Interviewer: The target is a BLUF domain-containing protein from Brevundimonas: MSGELERLIYASQATRDYPSLEAIAGIVEVSDRNNRQNGVTGALVLADGVFLQVLEGAAPDIELTLSRLLRDPRHTDLQVLQRHPVGFRQFEGWGLVGAALEPTRQSVMDELIGFAQADPDYVVDRVRTLVADQASREAGGRSNDSI

The starting antibody Fv, with heavy (HC) and light (LC) chains each numbered sequentially, is: VH: EVQLVQSGAEVKKPGASVKVSCKASGYTLKDYNIYWVRQAPGQGLEWIGEIQPYDGYTNFNEKFKSRATLTVDTSTSTAYLELSSLRSEDTAVYYCARAIFYYYWGQGTLVTVSS VL: DIQMTQSPSSLSASVGDRVTITCKASQNISRRLAWFQQKPGKAPKGLIRSASTLLSGVPSRFSGSGSGTDFTLTISSLQPEDFATYYCQQYYERPLTFGQGTKVEIK

Designer: Every structure and binding effect discussed here is computed, not measured.

Interviewer: Take LC R32P. This CDR-L1 arginine hydrogen-bonds to the backbone of target A14 and R16 and forms a salt bridge with D17. Is the change beneficial, detrimental or neutral?

Designer: Detrimental, by prediction, and the variant has no reliable pose. Proline offers neither charge nor hydrogen-bond donors, so it probably cannot hold that target loop. The starting design remains the incumbent.

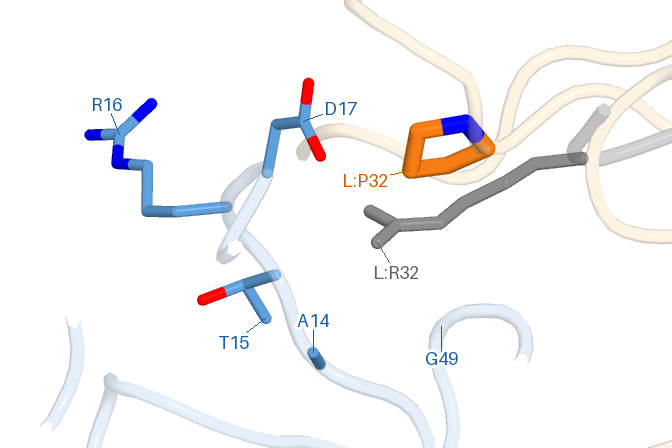
LC R32P near target A14, R16 and D17, with the old side chain gray, the new one orange and the target's residues blue. These views use one predicted model apiece and draw its polar contacts as dashes; the text goes by what most predictions agree on, which may be fewer bonds.

Interviewer: HC Y102, in CDR-H3, has no consistent contact with the target. Is Y102E worth synthesizing for tighter binding?

Designer: No, it is predicted to bind worse, and its placement is uncertain. Lost contacts don't explain this, though a new negative charge near target D77 could be unwelcome.

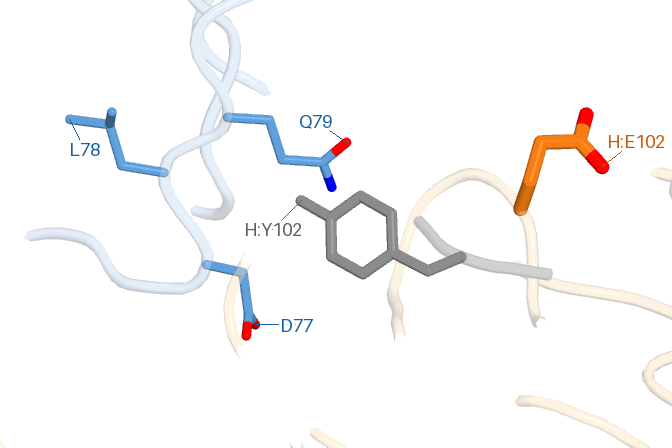
HC Y102E with target D77, L78 and Q79.

Interviewer: HC Y54, in CDR-H2, hydrogen-bonds to target E63 and rests against L66 and L70. Which way does affinity move with Y54W?

Designer: Downward, in the prediction, with no dependable pose. Tryptophan is bulkier and lacks the hydroxyl, so it may fit this helix face poorly.

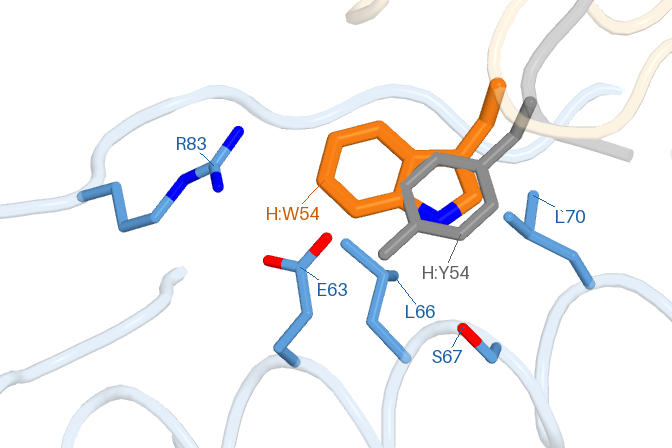
HC Y54W beside target E63, L66, S67 and L70.

Interviewer: What consequence does HC Y54F have, at the same tyrosine?

Designer: Predicted binding weakens, again without a settled pose. Only the hydroxyl is removed, which suggests that the bond to target E63 matters in the starting design.

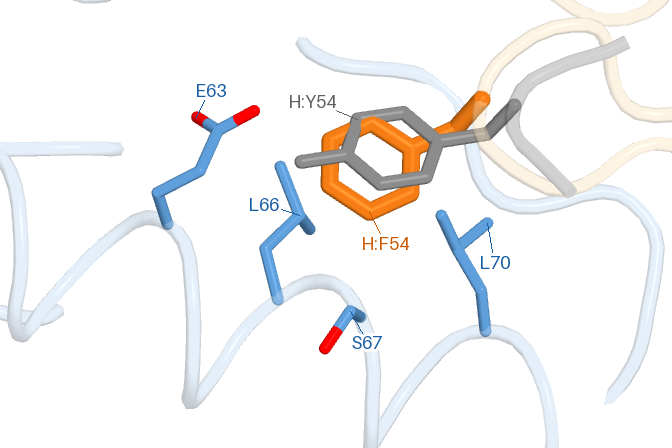
HC Y54F beside target E63, L66, S67 and L70.

Interviewer: Consider HC Y54N with LC R31N/R32V. Besides the Y54 and R32 contacts, this involves LC R31, which packs against target D48 and forms a salt bridge with it. Positive, negative or null?

Designer: Most likely negative for predicted affinity, and the complex cannot be placed with confidence. Two positive charges and an aromatic ring go at once, so no single change can be blamed.

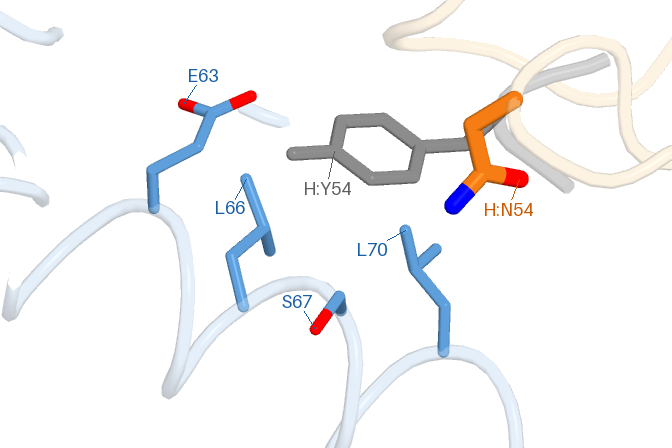
HC Y54N, laid onto the earlier design's pose, with target E63, L66, S67 and L70.

Interviewer: HC D55, in CDR-H2, only grazes target L70 and R71. How would you label D55G?

Designer: Detrimental in the model, with no trustworthy pose. Such faint contacts hardly account for it, but glycine may loosen the loop. The starting design is still the incumbent.

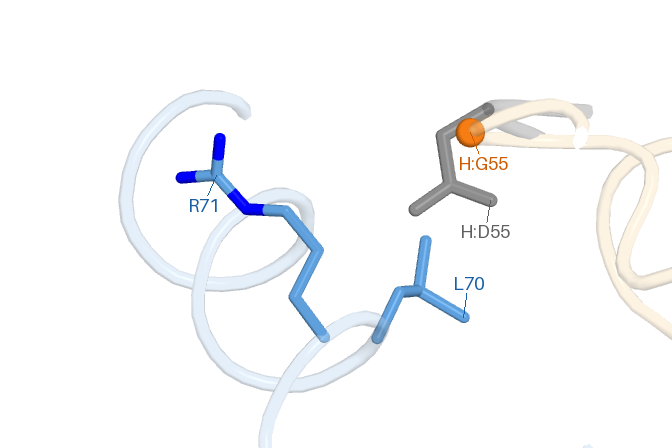
HC D55G, laid onto the earlier design's pose, near target L70 and R71.

Interviewer: Now HC D31W/Y32D/N33L, in CDR-H1. D31 lies against target V80, Y32 packs against Q79 and hydrogen-bonds to the V80 backbone, and N33 brushes D77. Is it worth making?

Designer: Yes, predicted binding is far better, and it becomes the incumbent. HC W31 spreads across target E63, L66, S67, L70 and V80. HC D32 keeps the tyrosine's contacts, while L33 only skims target D77 and L78.

In CDR-H3, R98 gains a hydrogen bond to the target V80 backbone, and the backbones of F101 and Y102 bond to target Q79. HC Y54 loses its bond to target E63, and HC I100 leaves target Q13. A large ring covering hydrophobic surface plausibly helps, but this variant alone cannot divide the credit.

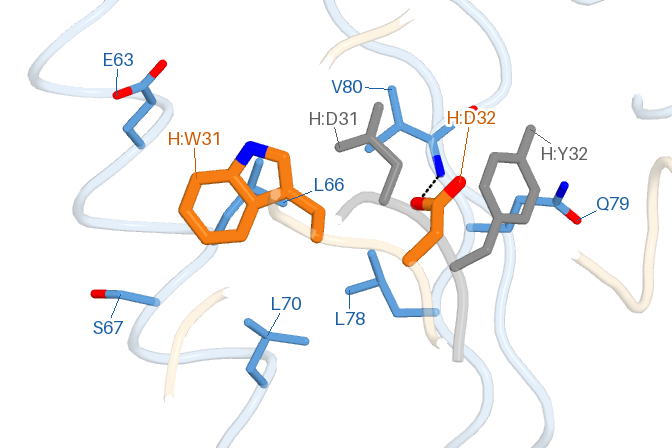
HC D31W/Y32D with target E63, L66, S67, L70, Q79 and V80.

Interviewer: In this incumbent, HC I100 packs against target D77, and its backbone hydrogen-bonds to Q79. Where does I100S take affinity?

Designer: Downward, as computed. Serine makes only glancing contact with target Q13 and D77. HC W31 also loses target S67, HC Y102 its bond to the Q117 backbone, and LC R31 its salt bridge with D48. Isoleucine's branched shape may help seat CDR-H3.

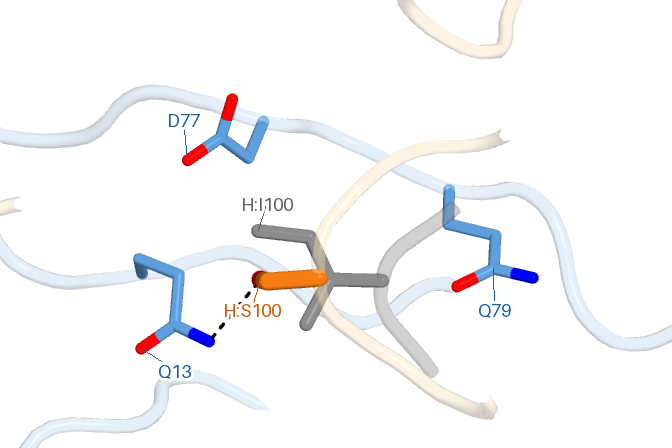
HC I100S with target Q13, D77 and Q79.

Interviewer: HC W31 covers target E63, L66, S67, L70 and V80. What does W31L do to binding?

Designer: It becomes much weaker, by prediction. Leucine reaches only target L66 and V80. Hydrogen bonds also vanish from HC Y102 to target Q79 and Q117, and from LC R32 to G49. Being hydrophobic seems insufficient here without the breadth to span helix and strand.

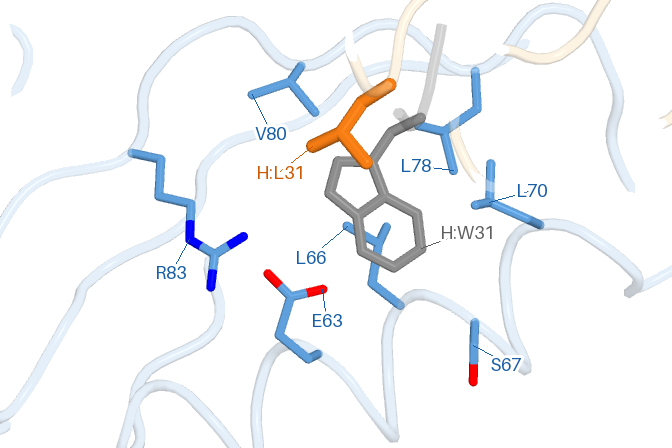
HC W31L with target E63, L66, S67, L70 and V80.

Interviewer: Rate HC W31F/I100F/Y102W. W31 and I100 sit as before. Y102 now packs against target L81, I113 and Q117, and hydrogen-bonds to Q79 and the backbones of I113 and Q117.

Designer: Negative, the prediction says. HC F31 keeps target E63, L66 and V80 but misses S67 and L70. HC F100 lies against target Q13 instead of D77, and HC W102 retains the packing without the hydrogen bonds. The light chain also loses contacts with target G49, D110 and I113. Any of the three changes could be responsible.

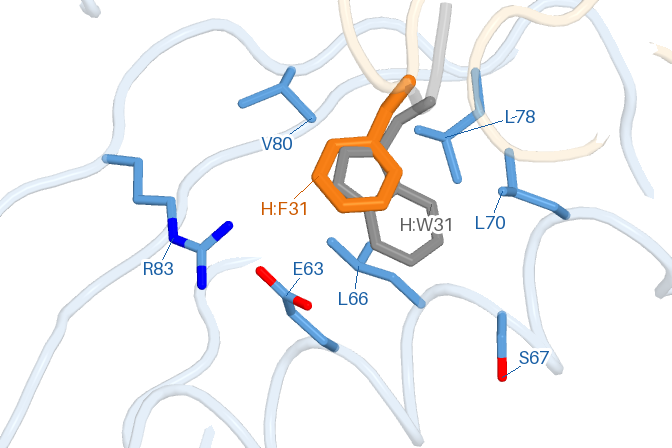
HC W31F with target E63, L66, S67, L70 and V80.

Interviewer: HC Y35 only just reaches target D77 in the incumbent. Is Y35V beneficial, detrimental or neutral?

Designer: Detrimental, as modelled. Valine makes no lasting target contact. So small a loss explains little, though the ring may also support neighbouring loops.

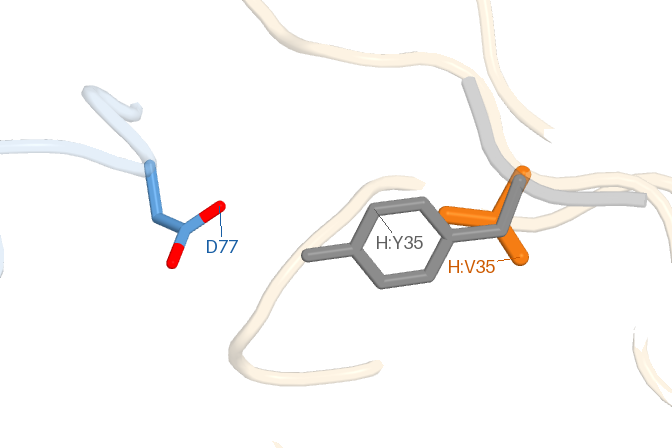
HC Y35V near target D77.

Interviewer: HC D32 packs against target Q79 and hydrogen-bonds to the V80 backbone. Is D32Y, restoring the original residue, worth synthesizing?

Designer: No, it is expected to bind far worse, and no convincing pose emerges. This isolates D32 as important alongside HC W31 and L33. Tyrosine made the same contacts in the starting design, so they don't explain the gap. Perhaps its bulk obstructs the approach of CDR-H3 to the target strand.

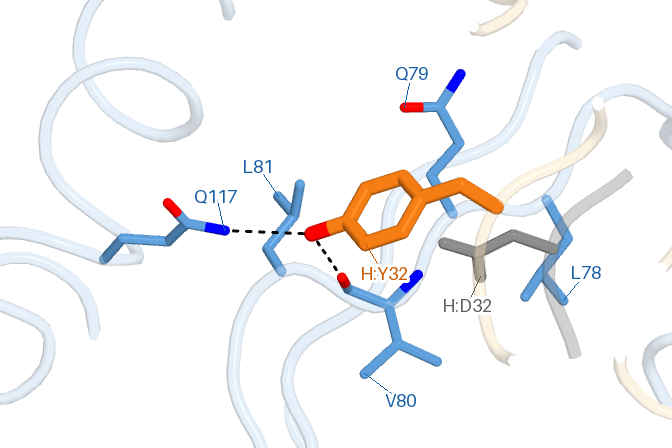
HC D32Y with target L78, Q79, V80 and L81.

Interviewer: LC R32 now lies against target Q13 and hydrogen-bonds to the backbone of A14 and G49. Which direction does affinity take with R32Y?

Designer: Downward, the model suggests. Tyrosine keeps the contacts with target Q13 and A14 and adds a hydrogen bond to Q13, but misses G49. HC Y102 loses its bond to target Q117, and LC R49 its packing against I113. Arginine's several donors probably bridge the two target loops better than one hydroxyl.

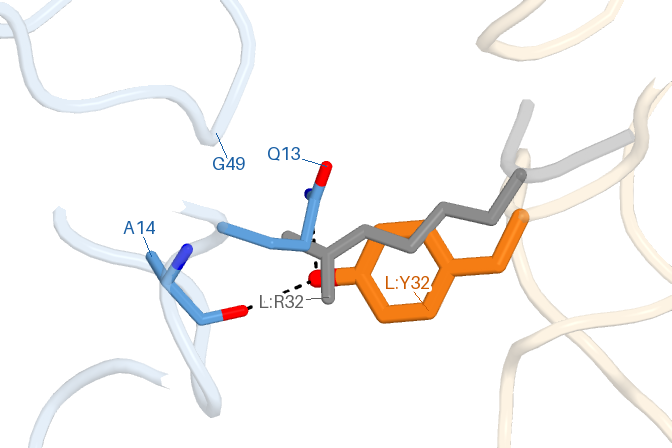
LC R32Y with target Q13, A14 and G49.

Interviewer: And the consequence of LC R32F, at that same arginine?

Designer: Computed binding becomes far weaker. Phenylalanine rests against target Q13 and R16 without hydrogen bonds. HC I100 picks up target Q13, but HC F101 loses it, HC W31 loses S67, and HC Y102 loses its Q117 bond. The larger drop than with tyrosine fits a need for donors here.

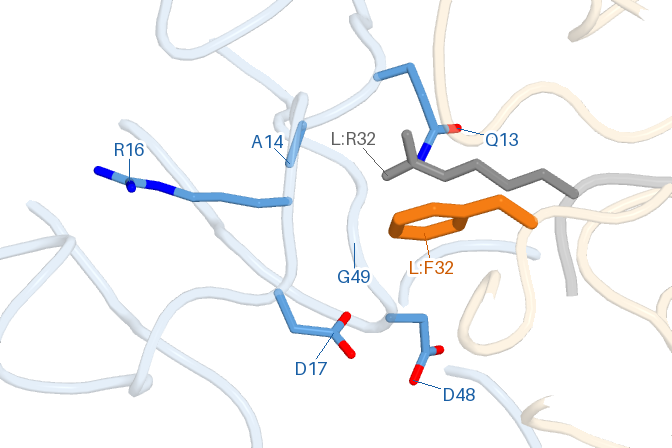
LC R32F with target Q13, A14, R16 and G49.

Interviewer: HC I34, in CDR-H1, makes no regular contact with the target. Is I34M positive, negative or null?

Designer: Most likely positive for predicted affinity, and it becomes the incumbent. Methionine makes no regular contact either, so the contacts give no explanation. This position usually faces the antibody's core, where a flexible side chain might adjust how the loop sits.

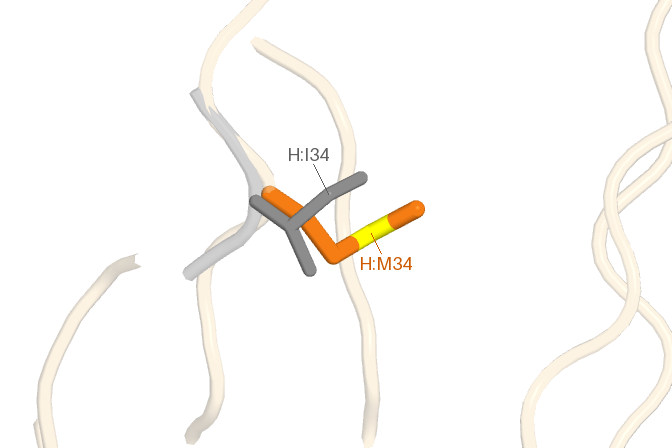
HC I34M, with no target residue close enough to be drawn.

Interviewer: Which design is best overall?

Designer: The one carrying HC D31W/Y32D/N33L/I34M, with the light chain unchanged. It is predicted to bind far better than the start, with a confidently modelled interface: VH: EVQLVQSGAEVKKPGASVKVSCKASGYTLKWDLMYWVRQAPGQGLEWIGEIQPYDGYTNFNEKFKSRATLTVDTSTSTAYLELSSLRSEDTAVYYCARAIFYYYWGQGTLVTVSS VL: DIQMTQSPSSLSASVGDRVTITCKASQNISRRLAWFQQKPGKAPKGLIRSASTLLSGVPSRFSGSGSGTDFTLTISSLQPEDFATYYCQQYYERPLTFGQGTKVEIK

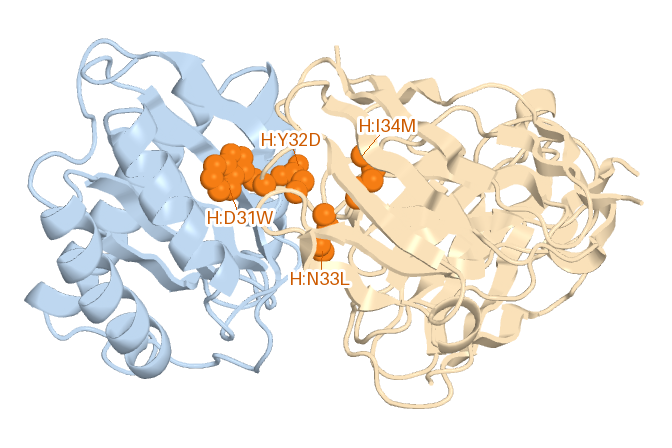
The whole final complex, with the target pale blue, the binder pale orange and the side chains that differ from the start as orange spheres.

Interviewer: What does this target want from a binder?

Designer: The predictions favor a broad aromatic at HC 31, with tryptophan spanning the target's E63 to L70 helix face and V80. Beside it, they favor a small aspartate at HC 32 and methionine at HC 34. CDR-H3 supplies hydrogen bonds to target Q79 and V80, with I100 against D77, F101 over the A11 to Q13 strand, and Y102 reaching L81, I113 and Q117.

Around that core, LC R32 donates hydrogen bonds to the target backbone. LC R31, R49 and R94 pair with target D48, D110 and D77, and HC K30 with E63, although none of those four is tested alone.

Above all, the predictions argue against leucine at HC 31, restoring tyrosine at HC 32, and a ring without donors at LC 32. They also favor leaving HC Y35, Y54, D55, I100 and Y102 as they are, even where direct contact looks faint.